# A minibinder against an Immunity protein 30 domain-containing protein

The starting design was a 72-residue minibinder set against a helical face of an Immunity protein 30 domain-containing protein from the Terrabacteria group. The structures and outcomes described here were all computed, and none was measured.

Target sequence, possibly one domain of the protein: MSLLIEAMSKMLRIEDEGQRTEAEHYFIEILTFSTFDEIVAMLDKGLTEDWLGLPVWARNQAFRLACLLAPKNSQIRRRAAADLRCFGPDWDGEVQRLEEEAQELEKINQSQSLYQVR

Starting design: GKKVRVSLSAEFKFDPDAINSPSGGRVIDKTTFHVIEEESGETTDVIVKSDDVKLILEAKKEALRIAREIAQ

Folding the sequences together gives this model.
């Protein structure tokens, strides 16, 4: 189990406001120093049916970081867009931007894959 | 060489312009990277007053650069 998943779990189970604030600060610290793969693993665990989801502010931060850490990854952008779509029409502009970025990356990746096969 | 660590603290604020967001208006106001020389306790801070993750990662990169300079 990664430090990031442990930090998330601690933040989610603490009921005391002061201790939860400290756990949230620790979570942000670990998240900010995490790799793309660690962030995706945390997000994947947060999608399980038996596990109440990561708070929206934390999910949003994690997706933003993951997209920046993996500038050529179209799938993470589509995941981020799908997550944002759940929060209503005020986010439709950002959703569209992410989906357009993903589509463009998919075109480039297909083009480069064909070149490399040659 | 010197032992140096980098830690982070964050402060949240309530943003009324974000009240209709899923966070209910809670956003990161400030991120501080603390570059700490272990034996002396001397600290250099790199501060970003924004929730823009691009700026936060640039500040992280600067903090790590400072840490490498101190550690050599």
């Amino acid at each position: 189990m990664s430090l990031l998943i442990e930090a998330m779990s601690k933040m989610l189970r603490i009921e005391d406001e002061g201790q939860r604030t400290e756990a949230e600060h620790y979570f942000i610290e670990i998240l900010t120093f995490s790799t793309f793969d660690e962030i995706v693993a945390m997000l994947d665990k947060g999608l399980t049916e038996d596990w109440l989801g990561l708070p929206v502010w934390a999910r949003n931060q994690a997706f933003r970081l993951a997209c920046l850490l993996a500038p050529k990854n179209s799938q993470i952008r589509r995941r981020a867009a799908a997550d944002l779509r759940c929060f209503g029409p005020d986010w439709d502009g950002e959703v569209q931007r992410l989906e357009e970025e993903a589509q463009e990356l998919e075109k480039i990746n297909q083009s480069q894959s064909l070149y490399q096969v040659r | 060489g010197k032992k140096v660590r980098v830690s982070l603290s964050a402060e949240f604020k309530f943003d009324p312009d974000a009240i209709n967001s899923p966070s209910g208006g809670r956003v990161i106001d400030k991120t501080t990277f603390h570059v700490i020389e272990e034996e002396s306790g001397e600290t250099t801070d790199v501060i970003v007053k924004s929730d823009d993750v691009k700026l936060i990662l640039e500040a992280k990169k600067e903090a790590l650069r400072i840490a490498r300079e101190i550690a050599q």

The binder's first strand ran along target H25, E29, T32 and F33, and its second approached target E24, I28, T32 and F33. Between the strands, a loop placed P22 against target V56, F87 and W91. The binder's helix lay over target R64, L65 and L68 and reached T32 and F33. Every substitution below was made in the binder, starting from the best design so far.

## Contacts from the loop, strands and helix

The first step, N20→G, removed a loop side chain that grazed target D90. Predicted binding was essentially unchanged, and the substitution was dropped. The glycine only brushed target F87, suggesting a peripheral position.

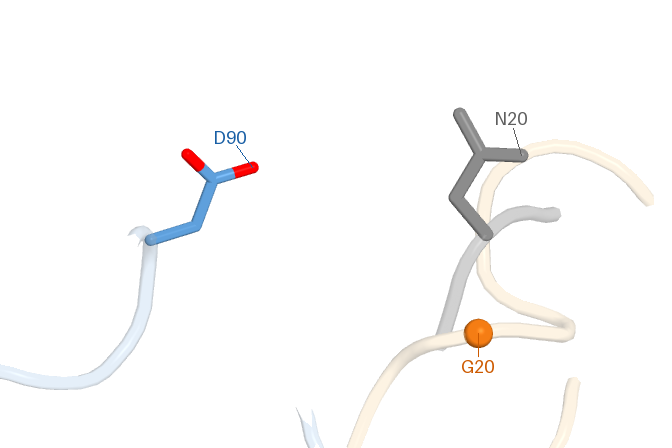
N20→G near target D90, with the old side chain in gray, the new one in orange and the target in blue. In every panel, a dashed line is a polar contact in that particular model; a bond that most other predictions lack is treated as absent in the text.

K60→L replaced a helix lysine that lay against target T32 and F33 and hydrogen-bonded to the T32 backbone. The variant was a far poorer predicted binder and could not be placed reliably on the target. Leucine is hydrophobic like the lysine's stem, but it is shorter and lacks the amine, so the reach and the hydrogen bond probably mattered.

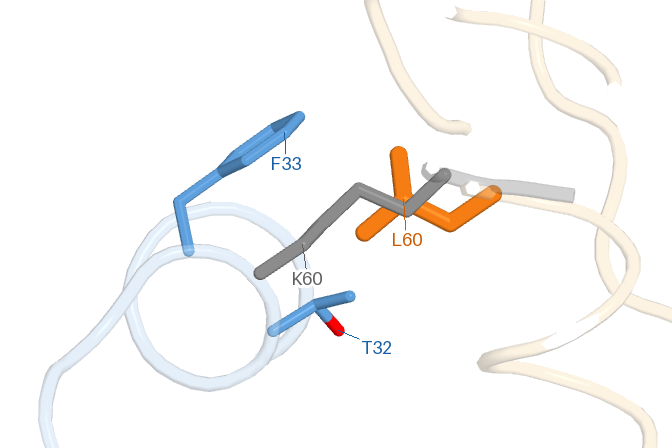
K60→L beside target T32 and F33.

On the second strand, R26→A removed an arginine that formed a salt bridge with target E24. This was computed to be unfavorable, and the binding mode became uncertain. The likely cost was leaving the glutamate without its positive partner.

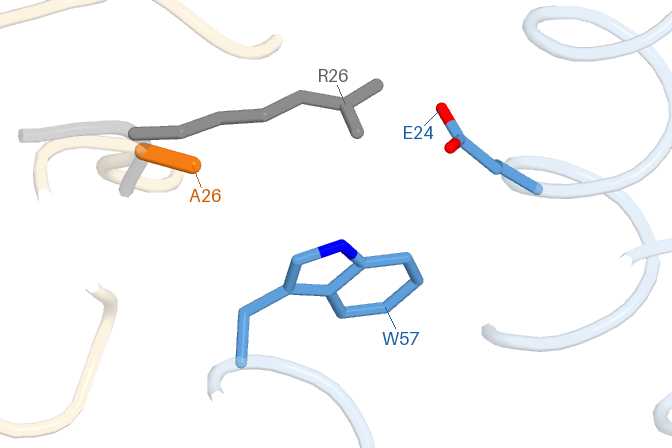
R26→A with target E24 and W57.

S7→A took the hydroxyl from a first-strand serine at the fringe of target E29. The design underperformed in silico. Alanine kept the same faint contact, so the contacts did not explain the decline.

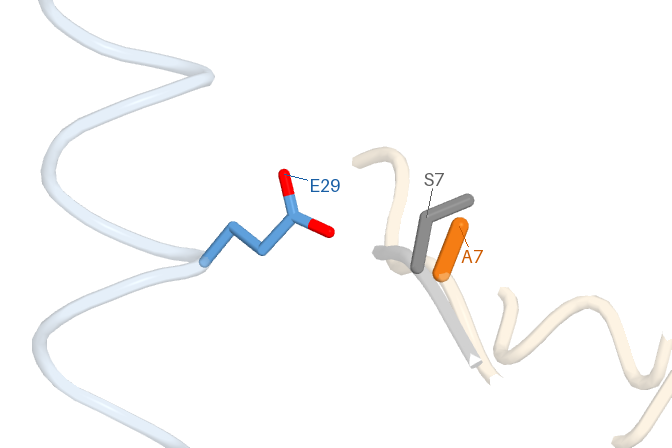
S7→A next to target E29.

Next came L8→A. The leucine nestled against target E29, T32 and F33, with a backbone hydrogen bond to E29. The substitution was computed to be strongly unfavorable, and no dependable complex emerged. Alanine can make the same backbone bond, which points to lost hydrophobic bulk as the cause.

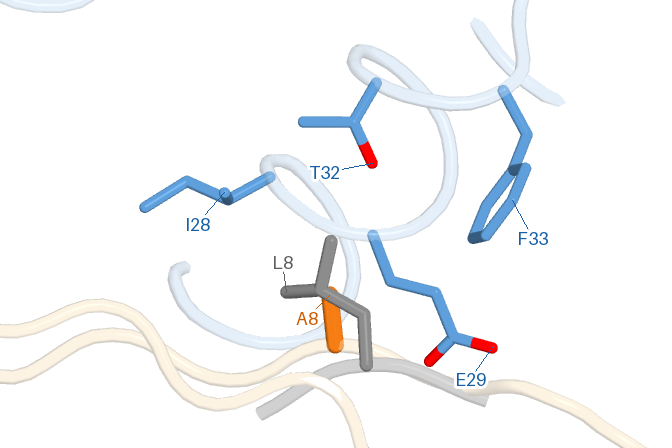
L8→A among target I28, E29, T32 and F33.

The following step combined D51→Y and V53→M. D51, in the loop before the helix, skimmed target Q61 and R64, while V53, in the helix, rested on target R64, L65 and L68. Together they gave a much poorer predicted binder, with no well-defined placement. The two larger side chains may have crowded this patch, but neither could be blamed individually.

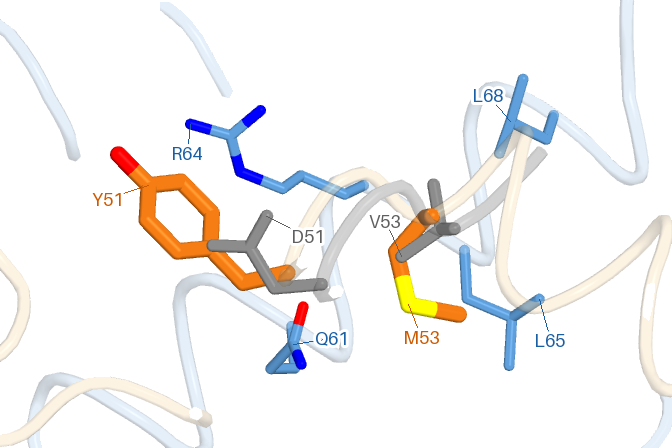
D51→Y and V53→M facing target Q61, R64, L65 and L68.

## Around target H25, I28 and Q61

F12→L replaced a first-strand phenylalanine that leaned on target W57. The variant performed about equally in silico and was not kept. Leucine met target I28 instead, so one hydrophobic contact may have made up for the other.

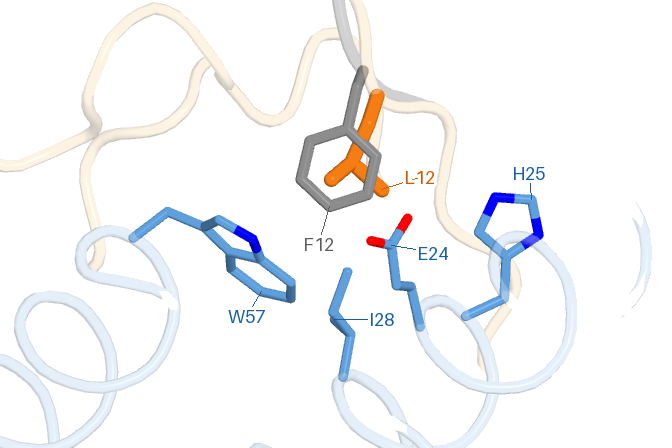
F12→L with target E24, H25, I28 and W57.

A10→P changed an alanine on the same strand whose backbone hydrogen-bonded to target H25. It outperformed its parent in silico by a large margin and became the best design so far. The hydrogen bond was gone, and the proline ring sat against target H25 and I28. Proline restricts the backbone while offering a compact nonpolar surface, and that combination plausibly suited this spot.

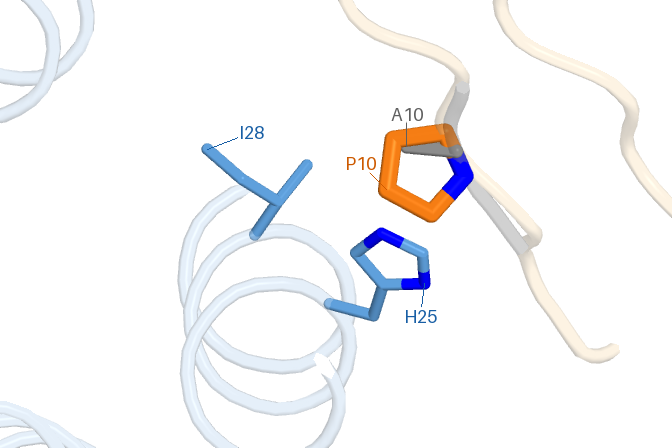
A10→P against target H25 and I28.

In the helix, I56→K replaced an isoleucine in light contact with target T32 and Q61. The computed effect was neutral, and I56 stayed. The lysine hydrogen-bonded to target Q61, and binder I28 gained a contact with target I28, but the backbone of binder D51 lost a hydrogen bond to target R64. These changes may have cancelled out.

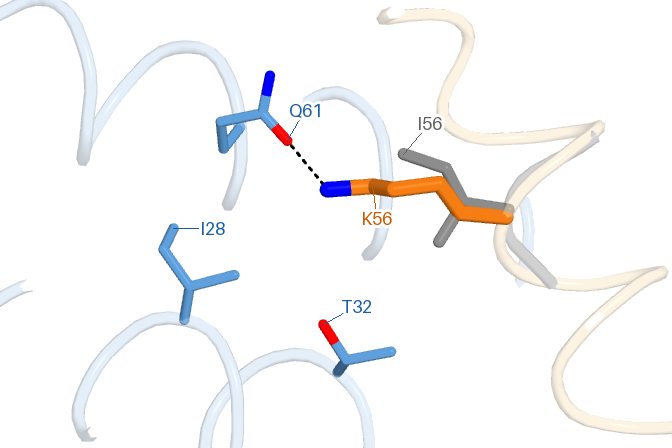
I56→K near target I28, T32 and Q61.

P10→Q exchanged the ring lying against target H25 and I28 for a flexible polar side chain. The result was a far poorer predicted binder whose position on the target was unresolved. Glutamine presumably supplied neither the compact shape nor the backbone restraint of proline.

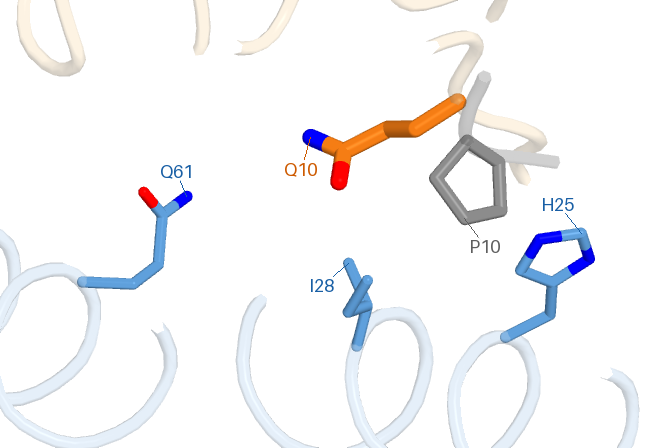
P10→Q with target H25, I28 and Q61.

## The loop near target W57 and the helix near target R64

S23→T added a methyl group to a loop serine that just reached target V56 and W57. This was computed to be favorable and was carried forward alongside P10. Threonine touched the same residues just as lightly. Its branched side chain may have steadied the loop, although the contacts offered no explanation.

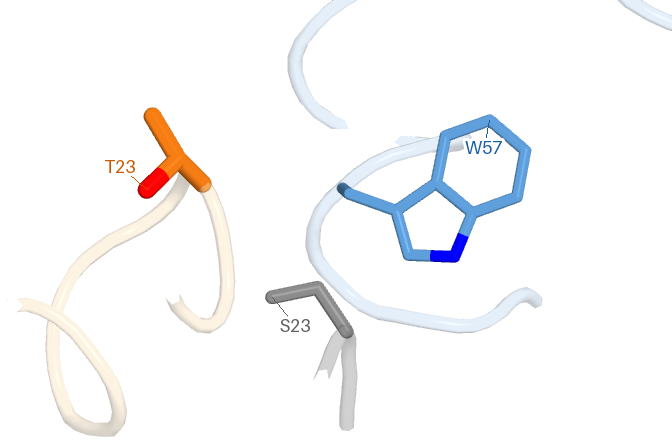
S23→T beside target W57, with the old binder laid onto the new pose.

V53→E put a charge in place of the valine that covered target R64, L65 and L68. The variant underperformed badly in silico. Glutamate formed a salt bridge with target R64 and contacted Q61 and L65, but no longer engaged L68. Elsewhere, binder F12 lost target W57, binder L57 lost target L69, and binder D51 lost its backbone bond to target R64. A carboxylate probably fitted poorly beside the leucines and shifted the binder, at a cost the salt bridge could not repay.

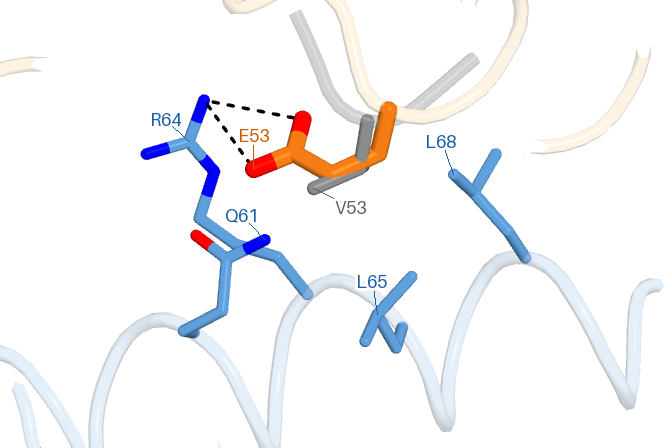
V53→E over target Q61, R64, L65 and L68.

## Strand and loop positions facing target E24, W57 and W91

R26→K and D51→S were made together. The arginine paired with target E24 and lay along W57, while the aspartate's backbone bonded to target R64. The pair gave a better predicted binder, and both joined the best design so far. Lysine preserved both of the arginine's interactions, serine made no lasting target contact, and binder L57 lost its contact with target L69. Nothing here accounted for the gain or assigned it to either substitution. Set beside R26→A, however, it suggested that position 26 needed a long, positive side chain.

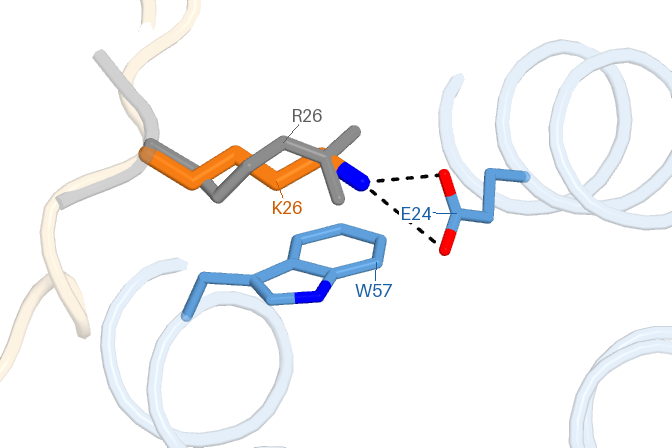
R26→K with target E24 and W57.

Another step paired K3→P with T23→S. K3, near the binder's N-terminus, had no persistent target contact, and T23 brushed target V56, W57 and N60. Predicted binding held roughly level, so neither was adopted. Proline also stayed clear of the target, serine grazed V56 and W57, and binder K54 picked up target L68. Either K3→P offset the return to serine, or the preference for threonine was not robust.

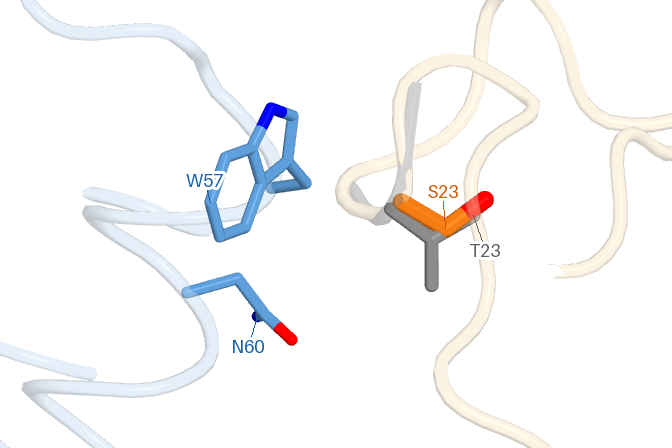
T23→S near target W57 and N60.

P10→V placed a small branched side chain where proline met target H25 and I28. This was computed to be highly unfavorable, even though valine contacted the same two residues. With alanine, glutamine and valine all well behind proline, nonpolar contact alone seemed insufficient. The ring's exact shape or its hold on the backbone was the likelier advantage.

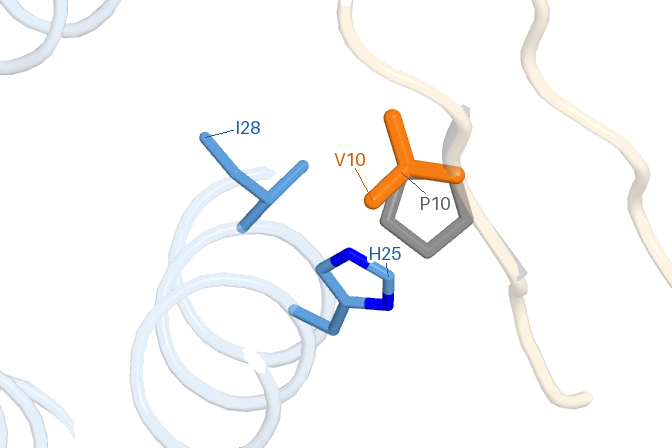
P10→V against target H25 and I28.

S21→M lengthened a loop serine that lightly touched target V56, F87 and W91. The design underperformed in silico and was set aside. Methionine made a firmer contact with target W91, but its bulk may have disturbed the seating of the neighboring binder residue, P22.

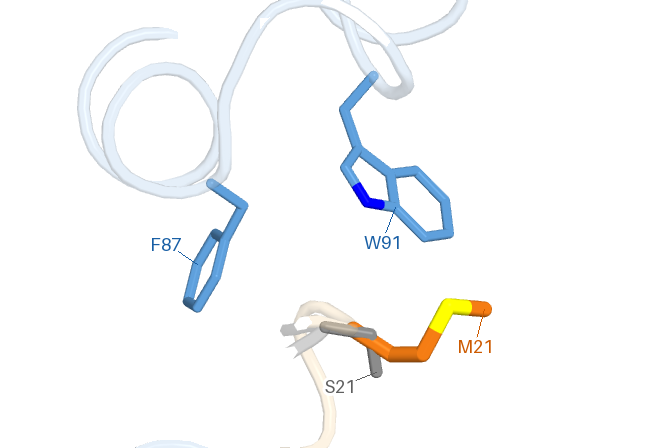
S21→M beside target F87 and W91.

## The complex as a whole

The best design overall carried A10→P, S23→T, R26→K and D51→S. It was a far better predicted binder than the starting design, with a confidently modelled interface.

Final design: GKKVRVSLSPEFKFDPDAINSPTGGKVIDKTTFHVIEEESGETTDVIVKSSDVKLILEAKKEALRIAREIAQ

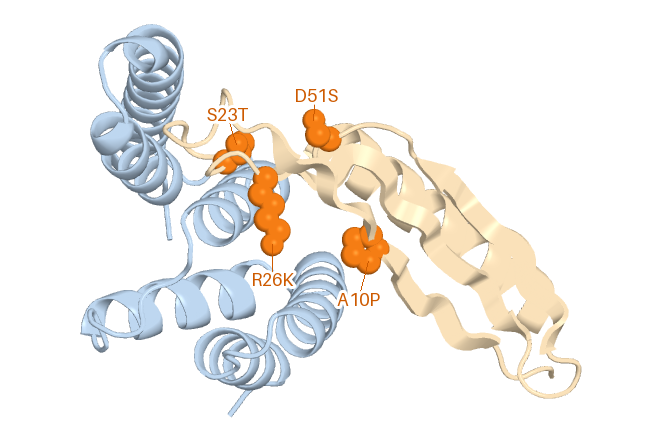
The final complex, with the target in pale blue, the binder in pale orange and side chains that differ from the start as orange spheres.

## What the target wants from a binder

The predictions favored proline at binder position 10, against target H25 and I28. At target T32 and F33, they favored leucine at position 8 and lysine at position 60, the latter reaching the T32 backbone. Position 26 was best served by a long, positive side chain pairing with target E24 and lying along W57. Position 53 suited a compact hydrophobic residue, valine, over target R64, L65 and L68.

Binder V6, I28, F33 and L57 added nonpolar contacts, and P22 met target N60, L84, F87 and W91, although none of these positions was varied. Position 12 accepted phenylalanine or leucine. In the loop, the models preferred serine to methionine at position 21 and, less certainly, threonine at 23.

The predictions argued against alanine at positions 7, 8 or 26, leucine at 60, glutamate at 53, enlarging 51 and 53 together, and replacing P10. They did not reliably reward an added hydrogen bond, salt bridge or hydrophobic contact, particularly when existing contacts were lost in exchange.